Mutations in a minibinder against the antirestriction protein ArdA

The binder covers a patch of Streptococcus ArdA where helices and loops meet. The helices present phenylalanine, isoleucine and methionine side chains bordered by arginines, and the loops add a serine, a glycine and further aromatic rings. The binder has 66 residues and lays two helices against this surface, with the first making most of the contacts. Nothing here is measured: all structures and outcomes are computed predictions.

Target sequence: MVNFSDEPRRDSVTFFEQILARHDKIFTYQELDNFVYELLLEDGTKYLVWLTNKYTVSINDVVEKIAEGLDALVTISGWNDYTYEAKEYALQQHFGLFKIREFMGALNYPDPSQYYMEIDEEDGKRLYGEHGYKFD

Starting binder sequence: MSKEEIWEEIFDAWDNYDYYVFLLERAEQRAGPGSRRIRRELEELAEEAERMFWAYMEELFELLEQ

Predicted complex (target, then binder):
């Protein structure tokens, strides 16, 4: 069955939950309503993350999720993206705006909201921040 | 394989799977006499990517249980 909505497909949710269950920095998580996840991080803090399949996340999306009291927004598909303006605003507001690979790396930092992935020059690979897949 | 290397393979497999599913969805919306072959090919690619994904997930699970 085909679905072009901004909502993540069921298999994408399964993938995201596999990540949550296996990330070293996540002690446990709880699924809430509307694709919101409450993470209990290893340092005891709670981290509210919204999962989306939106093709391009804009600054208005970030403003909306900040107003809803969330800490982060994660896009699940490899071709989902966010505008430069949205990411710049999120950094200023200390709100986490991530593609899924960035999310993996961000949780290794004390303030995940300031993380971005460096994309390598070789073929459009990561040029922002540190490599996001480092696990101890 | 290190944990980081296994995760990289997992993400690569998932990216492939997710892309083929995306293409399959578009092929189904444009369904016509010629799209059946393309849809079958995309289904086979998605199935292979899914198999690789779960194979590396199993490898990760085994590593984490050490």
């Amino acid at each position: 069955m085909v679905n072009f909505s901004d909502e993540p497909r069921r298999d994408s949710v399964t993938f995201f939950e596999q990540i949550l269950a296996r990330h070293d920095k996540i002690f446990t998580y709880q699924e809430l309503d509307n694709f919101v996840y409450e993470l209990l991080l290893e340092d005891g803090t709670k981290y509210l993350v919204w999962l989306t399949n939106k093709y391009t996340v804009s600054i208005n999306d970030v403003v909306e999720k900040i107003a809803e009291g969330l800490d982060a927004l994660v896009t699940i598909s490899g071709w989902n993206d966010y505008t430069y303006e949205a990411k710049e605003y999120a950094l200023q507001q200390h709100f986490g705006l991530f593609k899924i690979r960035e999310f993996m790396g961000a949780l290794n930092y004390p303030d995940p909201s300031q993380y971005y992935m460096e994309i390598d020059e070789e073929d459009g690979k990561r040029l922002y921040g540190e490599h996001g897949y480092k696990f101890d | 394989m290190s944990k980081e290397e296994i995760w990289e393979e997992i993400f690569d497999a998932w990216d492939n799977y997710d892309y083929y599913v995306f293409l399959l969805e578009r092929a189904e919306q444009r369904a016509g006499p010629g799209s059946r072959r393309i849809r079958r090919e995309l289904e086979e690619l998605a199935e292979e990517a899914e198999r690789m994904f779960w194979a590396y997930m199993e490898e990760l699970f085994e590593l984490l249980e050490q």

Each step mutates the parent sequence, meaning the best binder so far, and is compared with it.

Step 1. V21E with L60F is predicted to be strongly unfavorable for binding. In the parent, binder Val21 rests against target Arg9 and binder Leu60 against target Arg22. The variant cannot be placed reliably on the target, so its contacts cannot show whether the added charge or the larger ring is responsible. The starting design remains the parent.

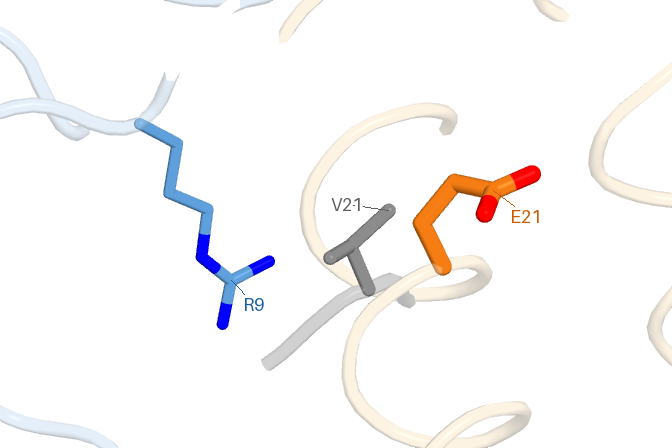
V21E beside target Arg9, with the old side chain in gray, the new one in orange and the target in blue. The close-ups each come from a single predicted structure, whose polar contacts are dashed; the text counts only contacts that most of the models share.

Step 2. What D18E, Y19F and E25R do, basically, is reduce predicted binding. Binder Glu18 keeps the bonds to target Arg9 and Ser77 and adds one to Ser12, but binder Phe19 only grazes target Trp79. Binder Arg25 reaches the backbone of target Asn3 while bringing positive charge near target Arg9. That repulsion and the looser aromatic contact may outweigh the gains. The mutations are dropped.

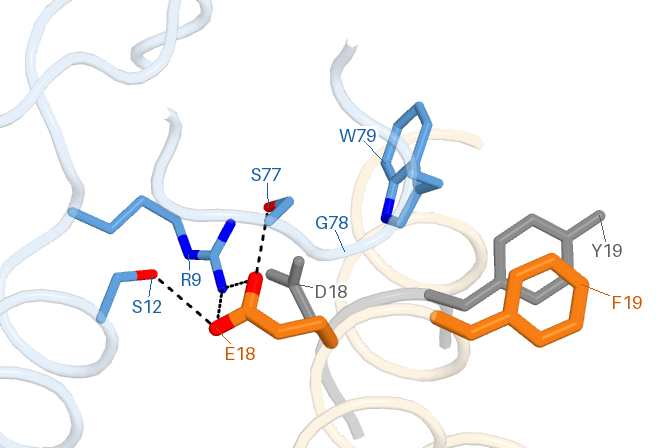
D18E and Y19F with target Arg9, Ser12, Ser77, Gly78 and Trp79.

Step 3. With E4F, W7V and W14Y, predicted target engagement is greatly reduced relative to the parent sequence, which stays. Binder Glu4 has no steady partner, whereas binder Trp7 covers target Ile19, Arg22 and Met104, and binder Trp14 meets target Ser12 and Phe15. No dependable complex emerges for the variant. Losing a broad indole ring is a plausible cause, but the mutations cannot be separated here.

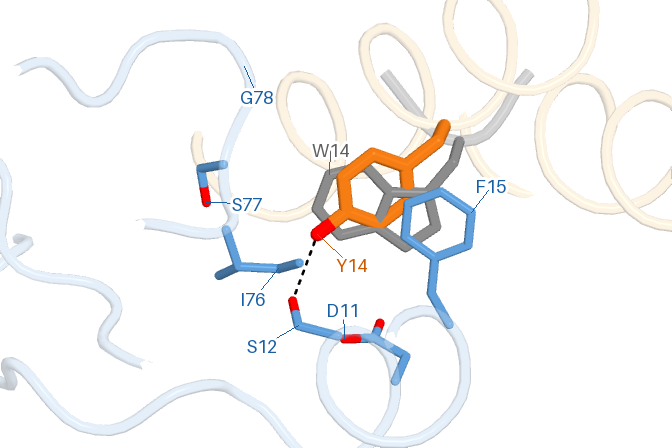
W14Y among target Asp11, Ser12, Phe15 and Ile76.

Step 4. The combination of D18T, F22L and L60A is predicted to be favorable for binding. At binder position 18, threonine gives up the salt bridge to target Arg9, sits against Ser77 and hydrogen-bonds to the Gly78 backbone. Binder Leu22 keeps target Trp79 and adds Tyr55, while binder Ala60 lets go of target Arg22. Elsewhere, binder Trp14 gains a hydrogen bond to the backbone of target Ile76, and binder Ile10 meets target Phe15. A closer fit of the first helix along the target loop may explain the gain. This variant becomes the parent sequence.

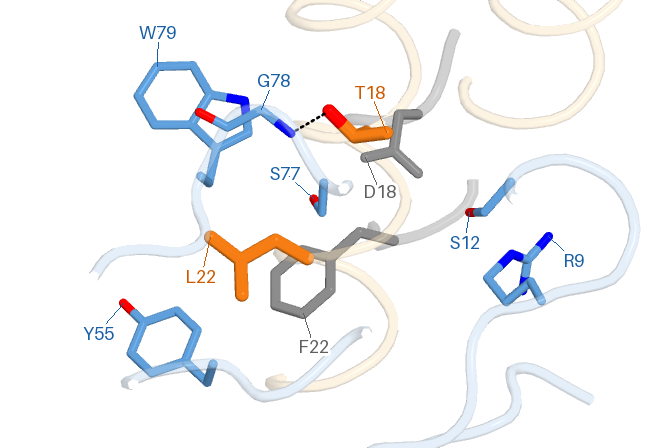
D18T and F22L with target Arg9, Tyr55, Ser77, Gly78 and Trp79.

Step 5. What E8D, L24F and E25K do is leave predicted binding about as it was. The shorter binder Asp8 loses the salt bridge to target Arg101, and binder position 24 has no steady contact before or after. Binder Lys25 still lies against target Phe4, though near the like-charged Arg9. These charge changes appear tolerable, and the parent is retained.

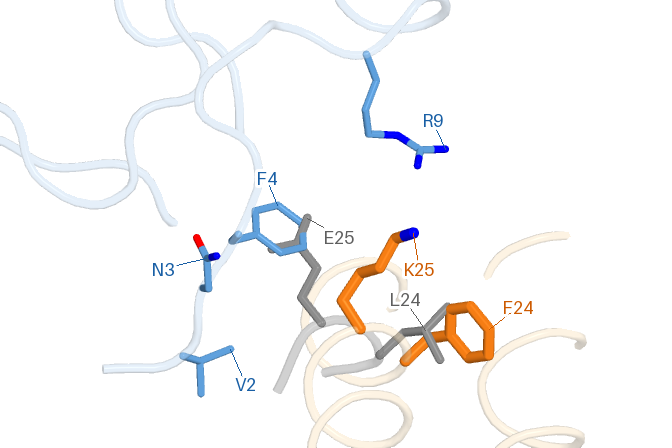
E25K and L24F with target Val2, Asn3, Phe4 and Arg9.

Step 6. With W7I, W14Y and F53L, modelled engagement falls far below that of the parent sequence. In the parent, binder Trp7 touches target Ile19 and Met104, and binder Trp14 and Phe53 both touch target Phe15. The variant has no trustworthy placement and is discarded. W14Y, shared with step 3, is a suspect, since tyrosine may reproduce neither the indole's surface nor its hydrogen bond to target Ile76.

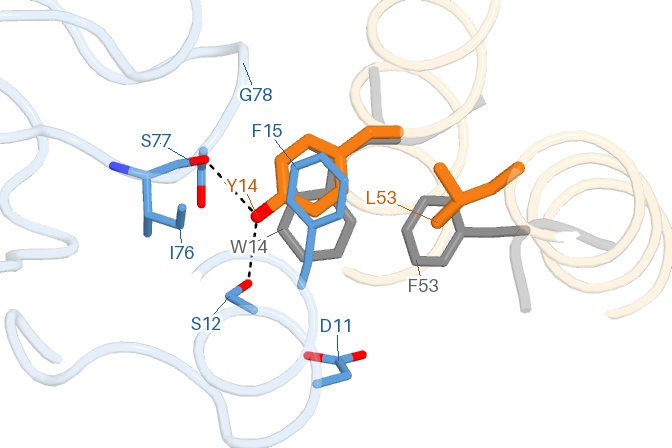
W14Y and F53L with target Asp11, Ser12, Phe15 and Ile76.

Step 7. Y19F with Q29L is predicted to be roughly neutral for binding. Binder Phe19 holds the contact with target Trp79, and binder Leu29 gives up only a marginal touch on target Phe4. Binder Thr18 also loses its contacts with target Ser77 and Gly78, at no evident cost. The ring at position 19 may suffice in this setting. The parent is unchanged.

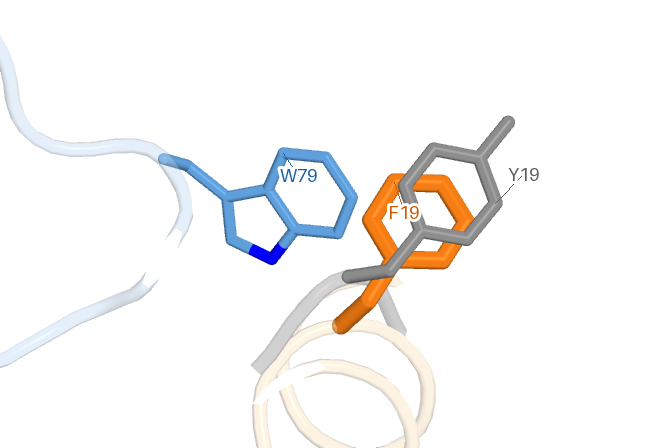
Y19F beside target Trp79.

Step 8. What E25M and R26L do, basically, is boost predicted binding. Binder Met25 lies against target Phe4 as the glutamate does, but a flexible nonpolar chain is plausibly a better partner for an aromatic ring. Binder Leu26 loses the arginine's hydrogen bond to target Tyr55 and finds no replacement. Farther away, binder Trp7 gains target Arg22 and binder Trp54 gains target Gln18. Either mutation could contribute, and both enter the parent sequence.

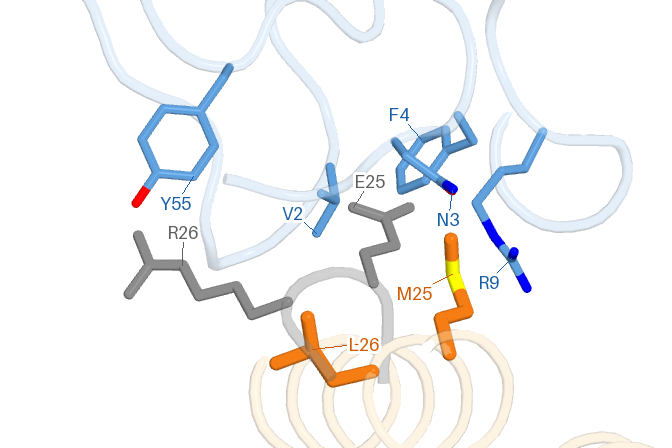
E25M and R26L with target Val2, Phe4, Arg9 and Tyr55.

Step 9. With W7V and L26R, predicted engagement is comparable to that of the parent sequence. Binder Val7 no longer reaches target Ile19, Arg22 or Met104, and the restored binder Arg26 only brushes target Tyr55. Trp7 thus seems more dispensable than its contacts suggest, which adds to the suspicion on W14Y in steps 3 and 6. Neither mutation is kept.

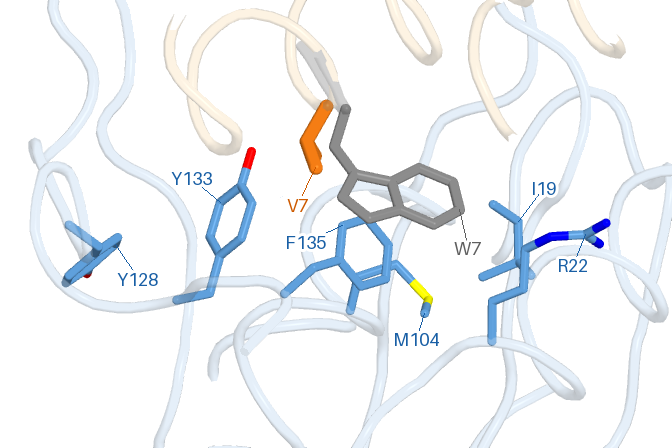
W7V with target Ile19, Arg22, Met104 and Tyr128.

Step 10. The set E8R, I10T and Q29R is predicted to be unfavorable for binding. Binder Arg8 loses the glutamate's salt bridge to target Arg101 and hydrogen bond to Tyr128. Binder Thr10 still meets target Phe15 but offers less nonpolar surface, and binder Arg29 picks up target Val2. Binder Trp54 also leaves target Phe15 and Gln18. Charge reversal or poorer cover of Phe15 could account for the decline. The parent stays.

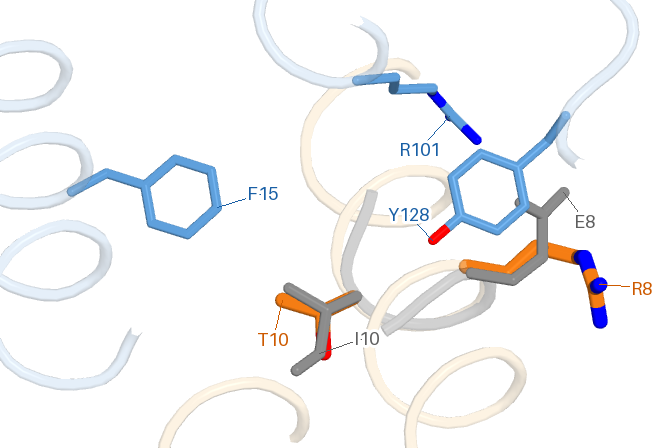
E8R and I10T with target Phe15, Arg101 and Tyr128.

Step 11. E8D and F61Y basically leave predicted binding as it was. Binder Asp8 again falls short of a salt bridge with target Arg101, and binder Tyr61 keeps target Arg22 but not Gln18. Binder Met57 takes up the contact with Gln18, and binder Lys3 pairs with target Asp24, which may compensate. The mutations are not carried forward.

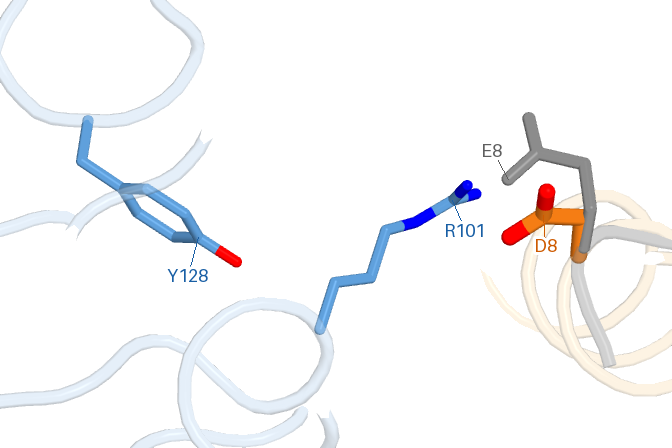
E8D beside target Arg101 and Tyr128.

Step 12. With E8M and T18S, computed engagement is similar to that of the parent sequence, which is retained. Binder Met8 trades its polar bonds for a nonpolar contact with target Tyr128. Binder Ser18, lacking threonine's methyl group, only skims target Ser77, Gly78 and Trp79. The contacts thin out without a clear penalty, suggesting that neither set of bonds is essential.

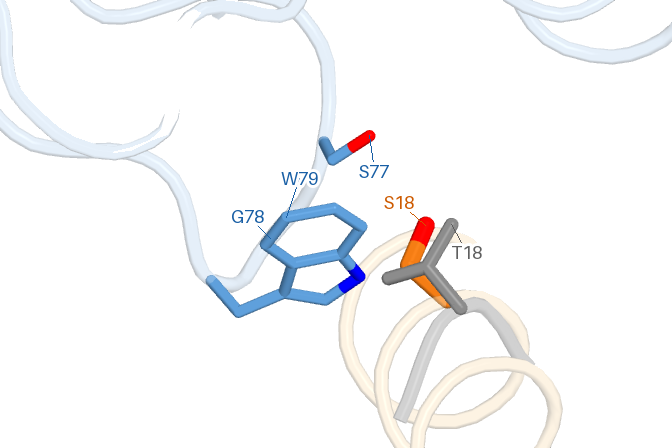
T18S beside target Ser77, Gly78 and Trp79.

Step 13. E8Y with D15Y is predicted to be highly unfavorable for binding. Both binder acids pair with target Arg101 in the parent, and Asp15 also lies against target Gly78. The variant finds no convincing position and is dropped. Since position 8 tolerates losing its salt bridge, a bulky ring at position 15 is the likelier cause, though Tyr8 may contribute.

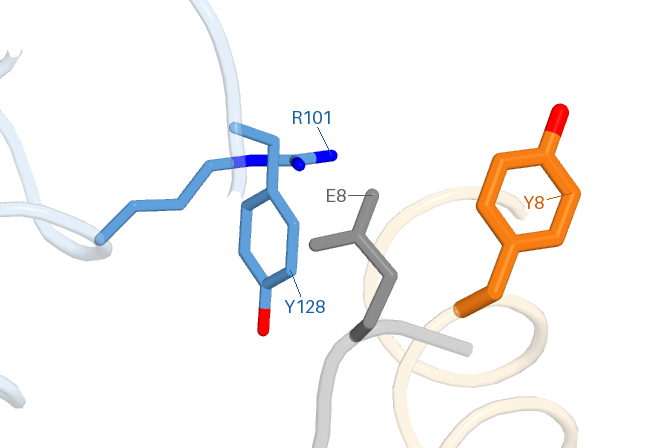
E8Y with target Arg101 and Tyr128, the variant overlaid on the parent's pose.

Step 14. What Y19F, V21T and L22F do is lower predicted binding. Binder Phe19 keeps target Trp79 but, without a hydroxyl, loses the hydrogen bond to the Gly78 backbone. Binder Thr21 has no steady partner, and binder Phe22 touches target Phe4 as well as Trp79. Binder Asp15 also slips off Gly78, so a looser hold on this loop may be the cost. The parent is unchanged.

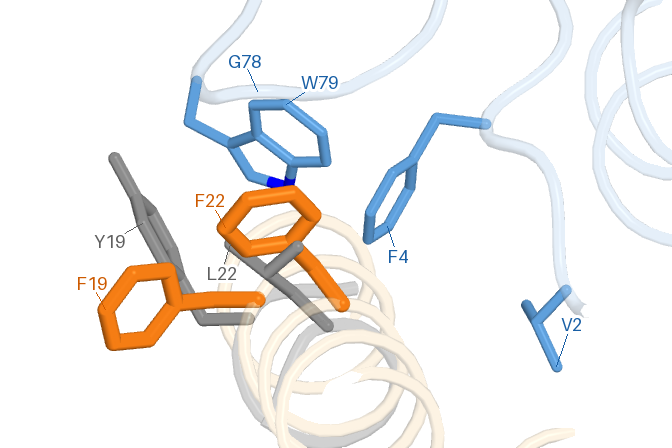
L22F and Y19F with target Val2, Phe4, Gly78 and Trp79.

Step 15. With D12Y and T18S, predicted engagement is on a par with the parent sequence. Binder Tyr12 hardly reaches target Arg101, and binder Glu8 loses its salt bridge there too. Binder Ser18 rests on target Trp79 without the threonine's hydrogen bonds. Binder Asp15 remains paired with Arg101, which may be enough. Neither mutation is adopted.

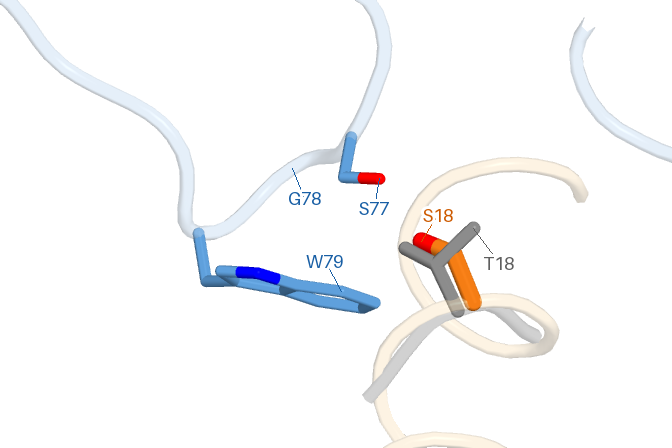
T18S with the target loop residues Ser77, Gly78 and Trp79.

Step 16. The combination of D15R, Y19V and E65D is predicted to be very unfavorable for binding. The binder adopts a different pose, in which none of the new side chains has a steady contact. Binder position 15 loses target Arg101 and Gly78, position 19 loses target Gly78 and Trp79, and position 65 loses its salt bridge to target Arg22. An arginine facing Arg101 and the missing ring beside Trp79 could both disfavor the original arrangement. The parent stays.

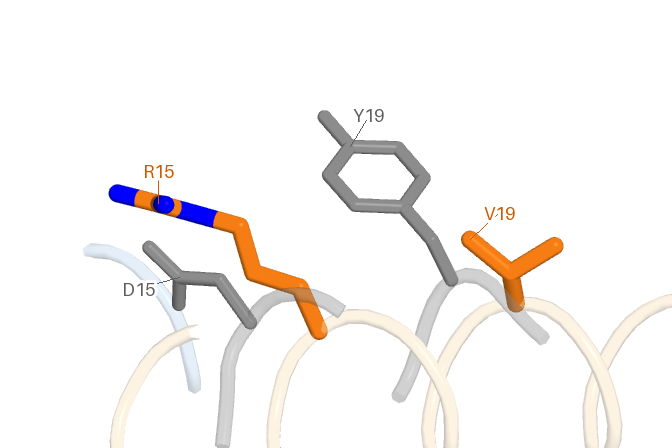
D15R and Y19V with the parent overlaid on the new pose, where no target residue is near enough to draw.

Step 17. What E8K, D15E and F61L do, basically, is sharply reduce predicted binding. In the parent, binder Glu8 and Asp15 pair with target Arg101, and binder Phe61 lies across target Gln18 and Arg22. The variant gives no reliable complex and is discarded. Lysine may repel Arg101, glutamate may be too long beside target Gly78, and leucine offers less surface, but these possibilities cannot be told apart.

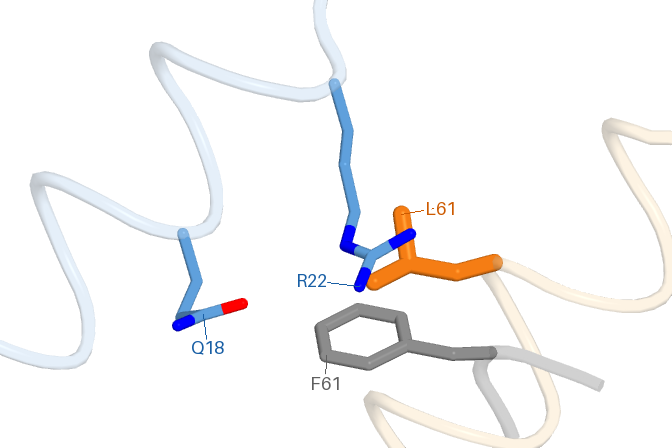
F61L with target Gln18 and Arg22, the variant overlaid on the parent's pose.

The best design overall comes from step 8 and carries D18T, F22L, E25M, R26L and L60A. It is predicted to bind far better than the starting design, and its interface is modelled with confidence.

Final binder sequence: MSKEEIWEEIFDAWDNYTYYVLLLMLAEQRAGPGSRRIRRELEELAEEAERMFWAYMEEAFELLEQ

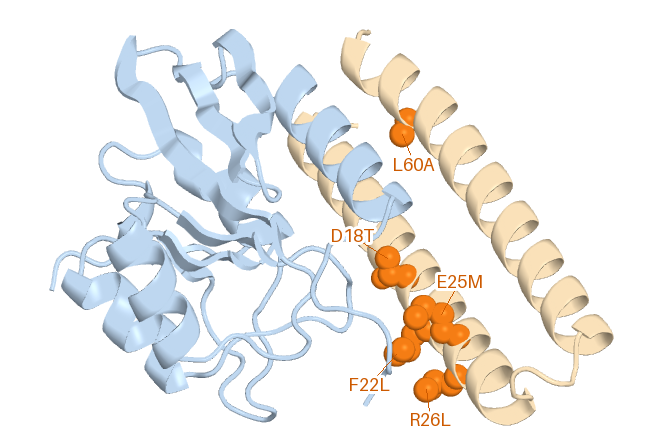
The whole final complex, with the target in pale blue, the binder in pale orange and the side chains that differ from the start as orange spheres.

The predictions favor a binder that surrounds target Phe15 with nonpolar side chains, here Ile10, Phe11 and Trp14 on the first helix and Phe53, Trp54 and Met57 on the second. Binder Phe61 and Glu65 extend the interface to target Arg22. Binder Trp14, bonded to the backbone of target Ile76, and binder Asp15, paired with target Arg101, look most worth preserving. Every variant that replaces either fares far worse, although always alongside other mutations.

Along the target loop from Ser77 to Trp79, the predictions favor a small hydroxyl side chain at binder position 18, tyrosine at 19 and leucine at 22, with methionine at 25 against target Phe4 nearby. Binder Trp7, Glu8 and Asp12 can give up contacts at little predicted cost. The changes to avoid, each seen only in combination, are positive charge at binder positions 8 or 15, a polar residue at 10, loss of the ring at 19, and an acid at 21 together with a bulky ring at 60.